The target is a bacterial iron transporter.

Target sequence: MTVLGDLDPGQRARVQHVRCEPRVRRRLLEMGLLPGTEIEVIRRAPMGDPIEVRLRGYSLSLRHAEAAGVEVSPRSESVRAGRPSTASPLPAE

Starting binder: PSHFDSEEEIAEFLKRRIAGPVARVESPELREAINGLAEDIAALLAEGDEGGERLAERVLDMAEAEFRNHPAVMRALRVLRRATREAIRILRAQ

Nothing here is measured in a lab: the structures and the effect of every mutation are computed predictions.

Q: Does the combination of E32D, A43G and H70D improve the binder's predicted binding to the target?

A: Yes, predicted binding improves, and this variant becomes the running best. In the binder's second helix, E32 rests against target Q16 and A43 against target R25, while the shorter D32 and G43 only graze them. Binder position 70, in a loop, has no lasting target contact either way. Binder E39 gains packing against target H17. Trimming may let the helix settle closer, but no single mutation can be credited.

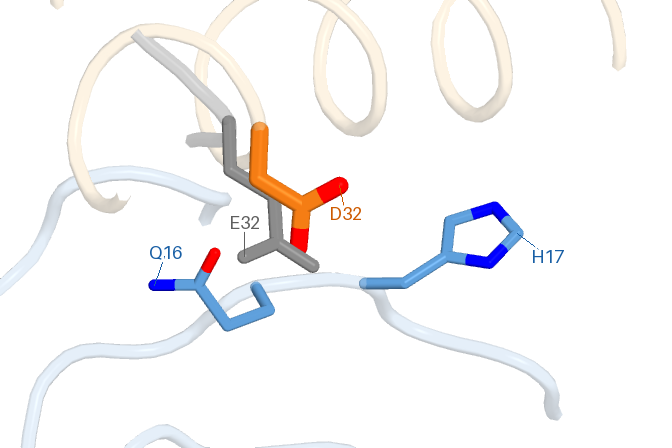
E32D is shown near target Q16 and H17, with the old side chain gray, the new one orange and the target's residues blue. The close-ups each come from a single predicted structure, whose polar contacts are dashed; the discussion ignores those that don't recur across predictions.

Q: Judge the L37P variant: does predicted binding drop?

A: Yes, it drops sharply. Binder L37, in the middle of the second helix, lies against target L34 and P35, a good hydrophobic match. With proline there, the model cannot place the binder reliably. Proline lacks the backbone NH that a helix needs for hydrogen bonding, so it probably distorts the helix as well as removing the leucine's packing. L37 stays.

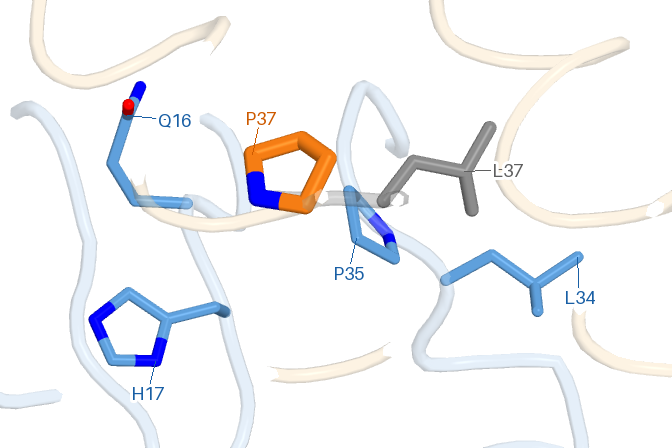
L37P is shown with target Q16, H17, L34 and P35.

Q: Should E66W be avoided?

A: Not necessarily; it is predicted to be about neutral. E66, in the binder's third helix, forms a salt bridge with target R56. Tryptophan gives up that charge pairing but spreads over target T37, E38 and R56, and the new packing may offset the loss. The running best keeps E66.

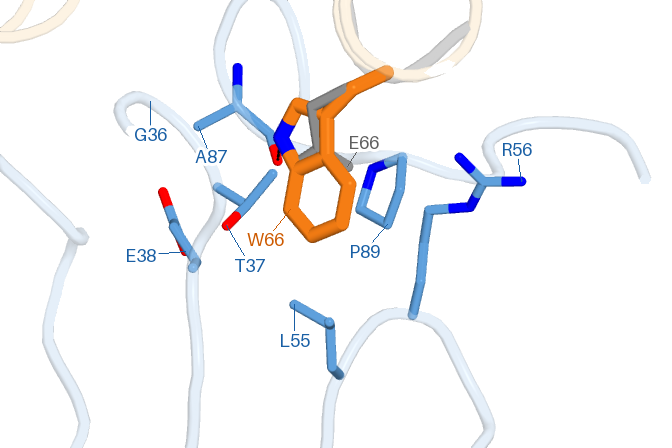
E66W is shown with target T37, E38 and R56, with the old binder laid onto the new pose.

Q: Can you say whether A63Q raises predicted binding?

A: It does, and the variant becomes the running best. A63, in the binder's third helix, hardly reaches target L34. Glutamine packs against L34 and hydrogen-bonds to target T37, R56 and the backbone of P35. Binder V59 also comes to rest on target L34, while binder L37 lets go of it. Glutamine seems well suited here, with a stem for the hydrophobic surface and an amide tip for the polar groups just beyond.

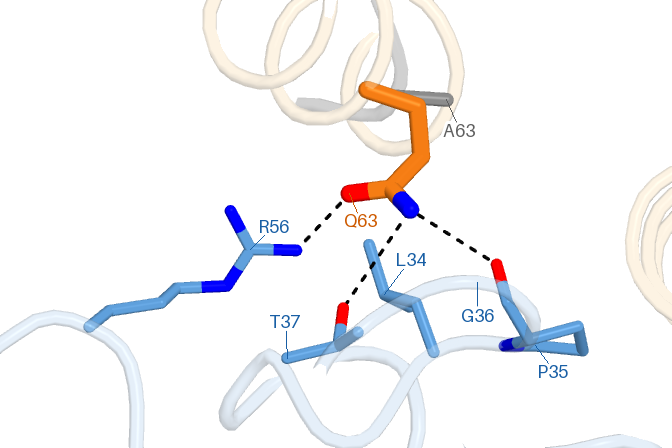
A63Q is shown with target L34, P35, T37 and R56.

Q: Does V59Y improve predicted binding?

A: No, it makes predicted binding much worse. V59, in the binder's third helix, sits on target L34, and tyrosine extends that contact to target L29 and E30. Elsewhere, though, binder E7 loses its salt bridge to target R25, binder D40 comes off target P35, and binder L44 comes off target L29. The large ring probably acts as a wedge, gaining contacts at its neighbours' expense. V59 is kept.

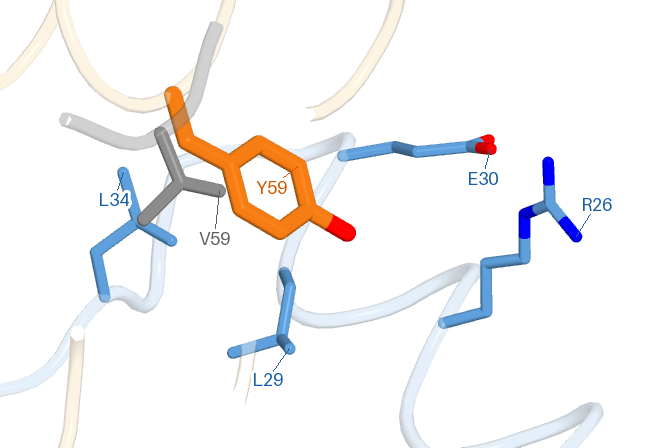
V59Y is shown with target R26, L29, E30 and L34.

Q: Judge the A33E variant: does predicted binding drop?

A: Yes, it falls a long way. A33, in the binder's second helix, makes a backbone hydrogen bond with target Q16. Glutamate hydrogen-bonds to Q16 too, packs against target R14, P35 and G36, and forms a salt bridge with R14. However, binder E29 loses its own salt bridge to R14 and its packing on target R14 and S73. The longer side chain seems to displace a well-placed partner, and A33 remains.

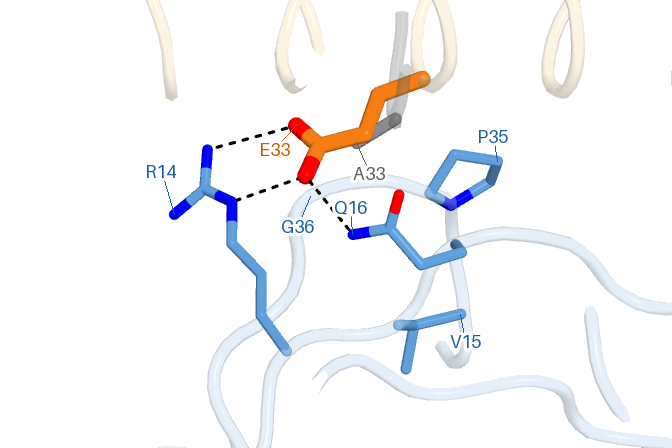
A33E is shown with target R14, Q16, P35 and G36.

Q: Should the combination of E39M, E47Q and L55F be avoided?

A: Yes, predicted binding drops. In the binder's second helix, M39 still lies against target H17 but loses the glutamate's hydrogen bond to it and the salt bridge to target R19. Q47 likewise gives up a salt bridge to target R26. In the third helix, F55 covers target L29 and E30, where leucine covers R26 and E30, and binder Q63 loses its hydrogen bond to target T37. Removing acids from an arginine-rich surface is a plausible cause, though the effects cannot be separated. None of the mutations is kept.

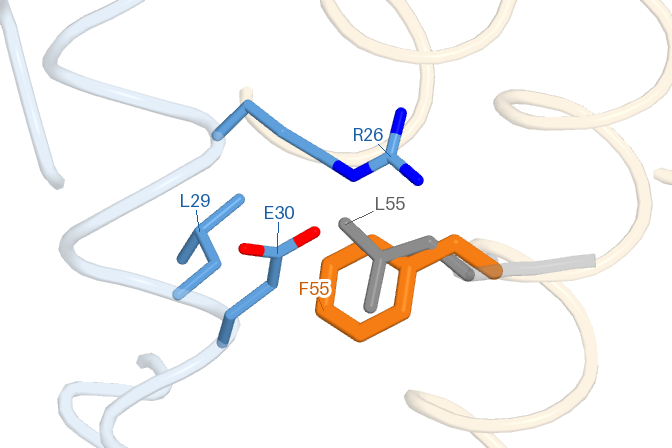
L55F is shown with target R26, L29 and E30.

Q: Can you say whether D32E raises predicted binding?

A: It doesn't; predicted binding is essentially flat. Restoring glutamate at binder position 32 brings back packing against target Q16, while binder E29 loses a hydrogen bond to target S73. This suggests that E32D contributes little to the first variant's gain, although the binder has since changed at position 63. D32 stays.

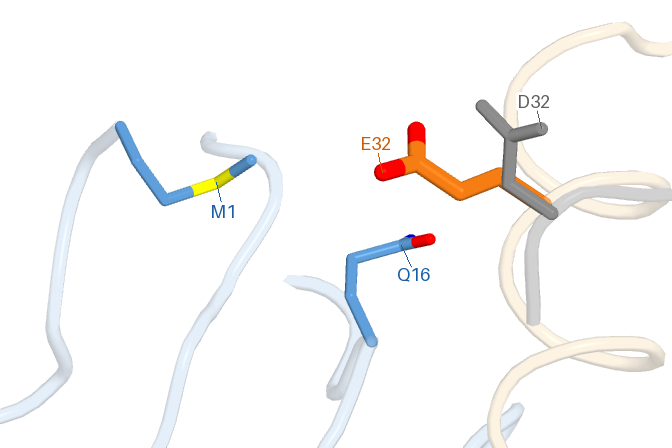
D32E is shown with target M1 and Q16.

Q: Does D32I improve predicted binding?

A: No, it is roughly neutral. Isoleucine also leans on target Q16, which the aspartate only brushes, and binder E29 again loses its hydrogen bond to target S73. Since acidic and hydrophobic side chains fare alike, binder position 32 appears tolerant. The running best is unchanged.

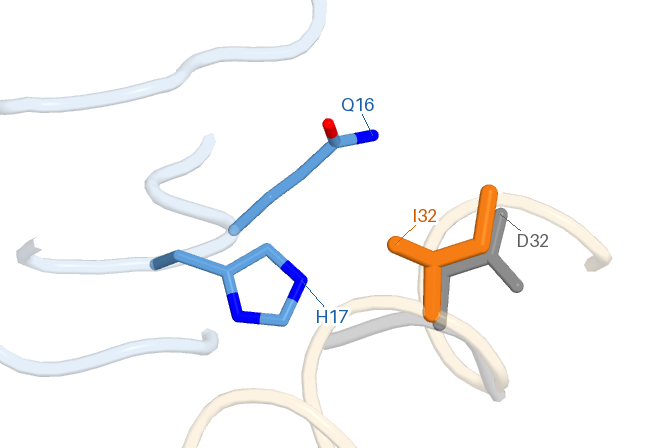
D32I is shown with target Q16 and H17.

Q: Judge the variant with A33E, R58K and E66S: does predicted binding drop?

A: Yes, steeply. Binder E33 again pairs with target R14, while binder E29 loses its salt bridge to that arginine and binder L30 loses its packing on it. In the third helix, K58 gives up the arginine's faint contact with target E30, and S66 cannot keep the salt bridge to target R56. A33E causes a large predicted loss on its own, so it is the likeliest culprit, and the other mutations are hard to judge. All are discarded.

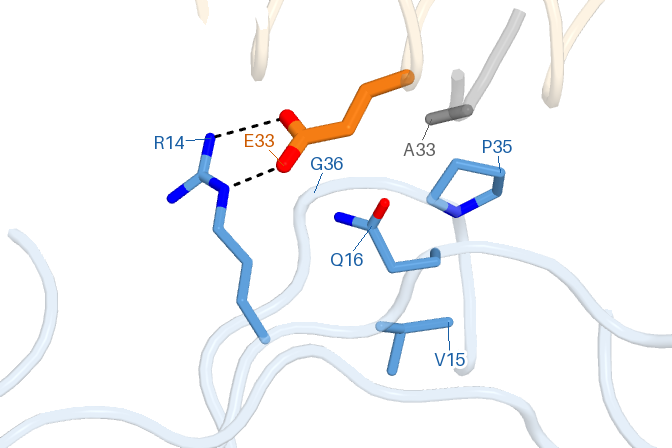
A33E is shown with target R14, V15, Q16, P35 and G36.

Q: Should A33L be avoided?

A: Yes, predicted binding drops heavily. Leucine packs on target Q16 and P35, but the alanine's backbone hydrogen bond to Q16 is gone. Binder E29 picks up a hydrogen bond to Q16, yet both it and binder L30 stop packing on target R14. An uncharged side chain thus disturbs the same region as glutamate, which points to size as the problem at binder position 33. Alanine is retained.

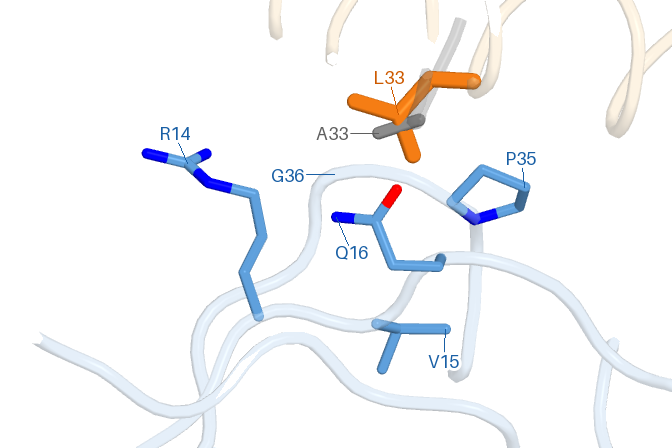
A33L is shown with target R14, Q16, P35 and G36.

Q: Can you say whether E47N, D49S and F67W together raise predicted binding?

A: They don't; they lower it. Binder E47, near the end of the second helix, and D49, in the following loop, both form salt bridges with target R26. N47 has no stable contact, and S49 only skims R26. In the third helix, W67 lies against target R14, whereas phenylalanine lies on target G36. Depriving R26 of its acidic partners may explain the loss, but the bigger ring could contribute. The running best stands.

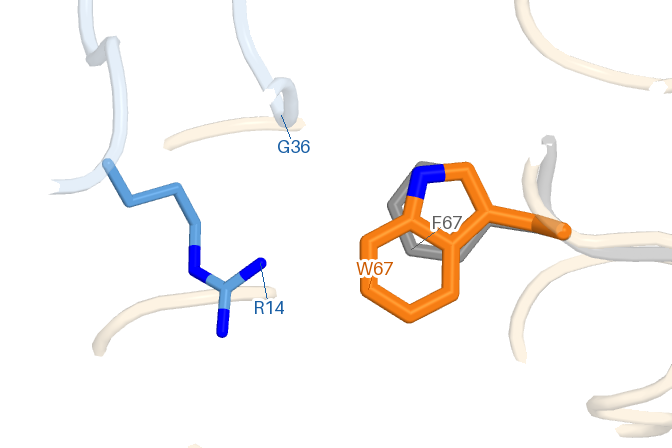
F67W is shown with target R14 and G36.

Q: Does the combination of E29A, L44M and Q63M improve predicted binding?

A: No, predicted binding is far worse, and the model finds no trustworthy placement for the binder. Alanine cannot reproduce binder E29's salt bridge to target R14 or its hydrogen bond to target S73. At binder position 63, methionine lacks the amide that bonds to target P35, T37 and R56. L44M alters the binder side chain that rests on target R26 and L29. Losing polar anchors on separate helices is a reasonable explanation, though no mutation is isolated and none is carried forward.

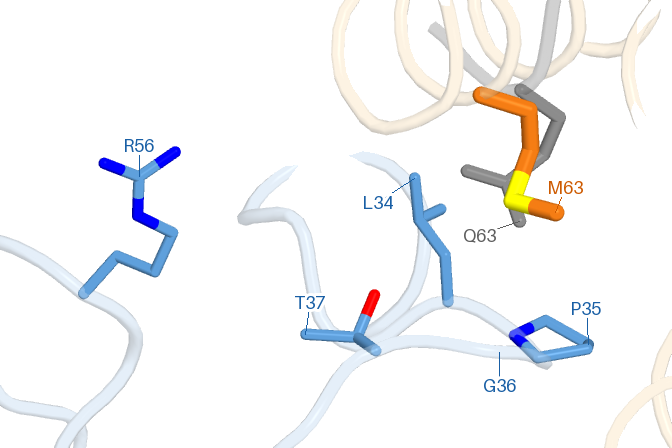
Q63M is shown with target L34, P35, T37 and R56.

Q: Judge the D40S variant: does predicted binding drop?

A: No, it climbs, and this variant becomes the running best. D40, in the binder's second helix, hydrogen-bonds to target H17 and the backbone of V18, and packs against target V18, L29 and P35. Serine keeps only the packing on L29 and P35.

Nearby contacts rearrange. The backbone hydrogen bond to target Q16 passes from binder A33 to binder E29, binder D32 gains hydrogen bonds to target Q16 and H17, and binder E39 stops packing on H17. Burying a charge beside hydrophobic residues is costly, so a small neutral side chain may fit better despite making fewer contacts.

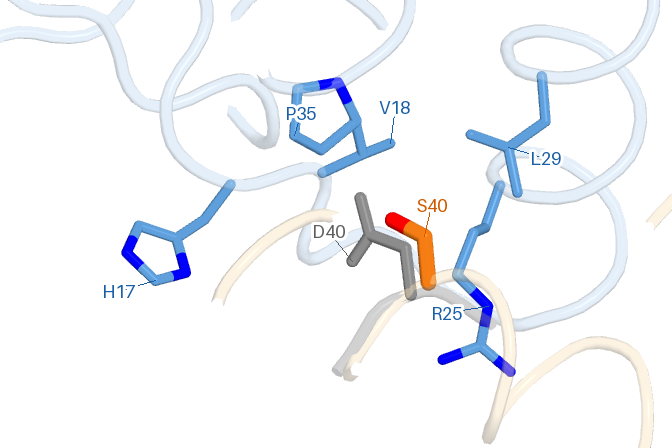
D40S is shown with target H17, V18, L29 and P35.

Q: Should the binder mutation G36L be avoided?

A: Yes, predicted binding declines. The binder's G36, in the second helix, lies just within reach of target Q16, H17 and P35. Leucine packs against them all, but binder D32 loses its hydrogen bonds to Q16 and H17, and binder E29 loses its backbone bond to Q16. The added bulk probably holds the helix away from this target strand. Glycine stays.

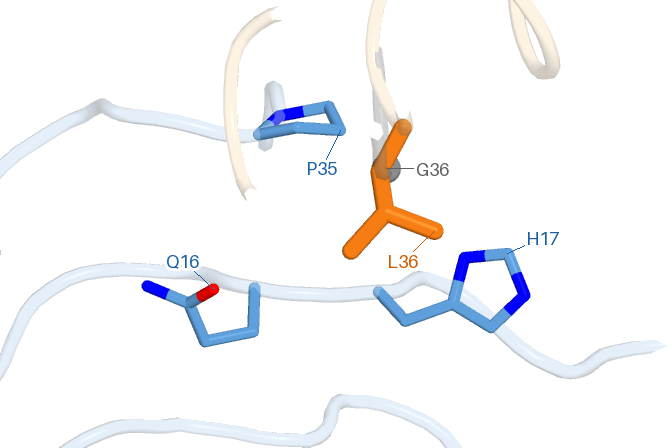
Binder G36L is shown with target Q16, H17 and P35.

Q: Can you say whether the binder mutation G36Y raises predicted binding?

A: It doesn't; it lowers it. Tyrosine packs on target H17, V18 and P35 and hydrogen-bonds to the backbone of V18. Meanwhile, binder E39 loses its hydrogen bond to target H17 and its salt bridge to target R19, and binder S40 slips off target P35. As with leucine, filling this space appears to cost more than it gains, so the binder keeps G36.

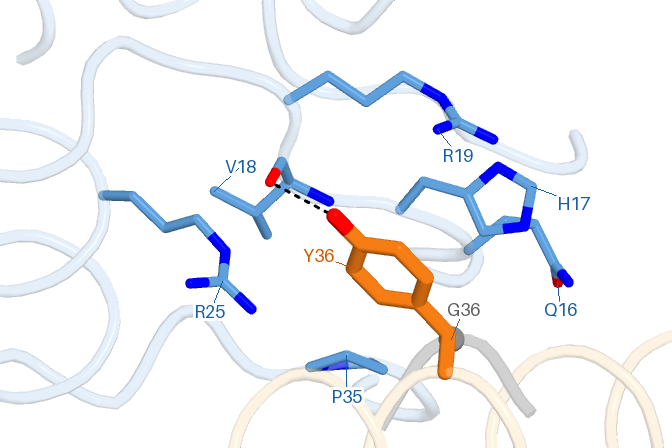
Binder G36Y is shown with target H17, V18, R19 and P35.

Q: Does combining G36T, S40E and F67S in the binder improve predicted binding?

A: No, it makes predicted binding much worse. Binder T36 presses on target H17 and P35, and the bonds from binder E29 and D32 to target Q16 disappear. Binder E40 still lies on target L29 and P35 and forms a salt bridge with target R25, while binder E7 loses its own. S67 abandons the phenylalanine's contact with target G36. The result fits a preference for small, uncharged residues at binder positions 36 and 40, but the lost ring may matter too. The variant is set aside.

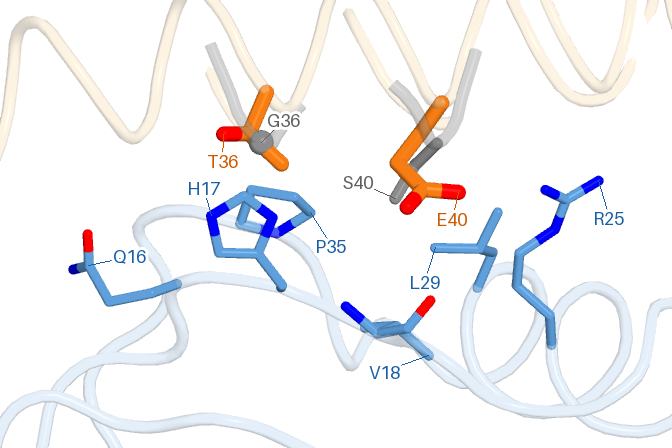
Binder S40E and G36T are shown with target Q16, H17, R25, L29 and P35.

Q: Judge the variant with E7D, R58L and Q63H: does predicted binding drop?

A: Yes, it drops. In the binder's first helix, the shorter D7 loses the salt bridge to target R25, although binder E47 gains one. In the third helix, L58 cannot make the arginine's hydrogen bond to the backbone of target E30. H63 keeps the contacts with target L34 and P35 but loses the hydrogen bonds to target T37 and R56. Each mutation removes a polar link, so any could be responsible, and none is adopted.

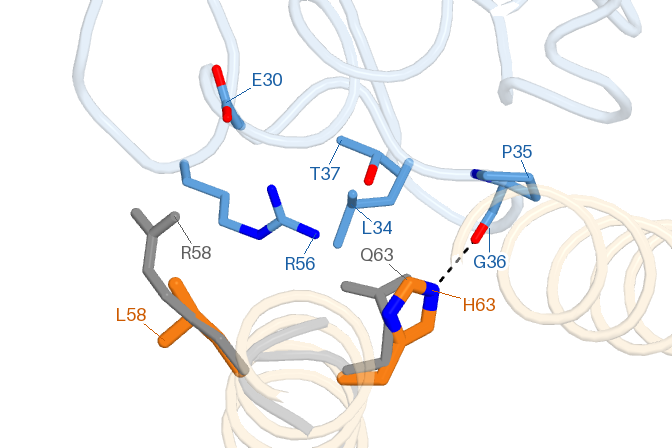
Q63H and R58L are shown with target E30, L34, P35, T37 and R56.

Q: Should the combination of S40D, L44K and F67L be avoided?

A: Yes, predicted binding falls sharply, and the binder's position on the target becomes uncertain. S40D reverses a favorable mutation beside target L29 and P35. L44K puts a positive charge where the binder's leucine rests on target L29 and the positively charged R26. F67L removes the binder ring that covers target G36. Lysine looks especially ill suited to its surroundings, but its share of the loss is unknown. The running best is retained.

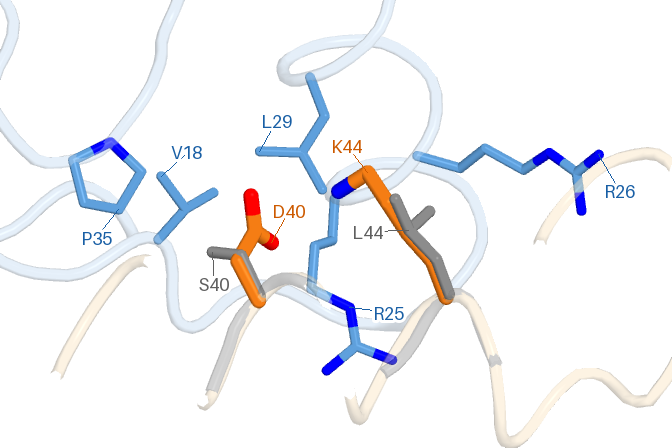
S40D and L44K are shown with target R25, R26, L29 and P35, with the variant laid onto the earlier design's pose.

The best design overall carries E32D, D40S, A43G, A63Q and H70D. It is predicted to bind far better than the starting binder, and its interface is modelled with confidence.

Final binder: PSHFDSEEEIAEFLKRRIAGPVARVESPELRDAINGLAESIAGLLAEGDEGGERLAERVLDMQEAEFRNDPAVMRALRVLRRATREAIRILRAQ

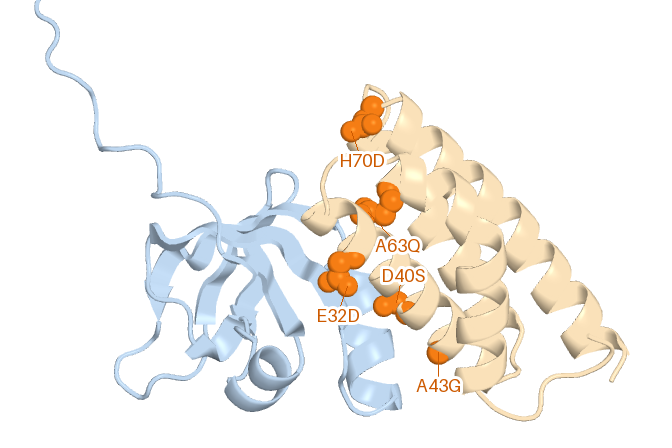
The whole final complex is shown with the target pale blue, the binder pale orange and the side chains that differ from the start as orange spheres.

The predictions favor a binder whose second and third helices cover the hydrophobic patch of target L29, L34 and P35 with moderately sized side chains: binder L37, L44, V59 and M62, with F67 alongside on target G36. At the patch's edge, they favor glutamine at binder position 63 to reach polar partners, and a small, neutral serine at 40.

Around this core, the modelled interface pairs acids with the target's arginines: binder E7 with target R25, E29 with R14 and R75, E39 with R19, and both E47 and D49 with R26. Variants that alter these acids all fare worse, though each carries several mutations. Binder positions 32 and 66 appear more forgiving.

The predictions argue against proline at binder position 37, a large ring at 59, and anything bulkier than alanine at 33 or glycine at 36. Less directly, they also argue against charges at binder positions 40 and 44. They favor leaving the tight spots small, so that the surrounding salt bridges and hydrogen bonds can form.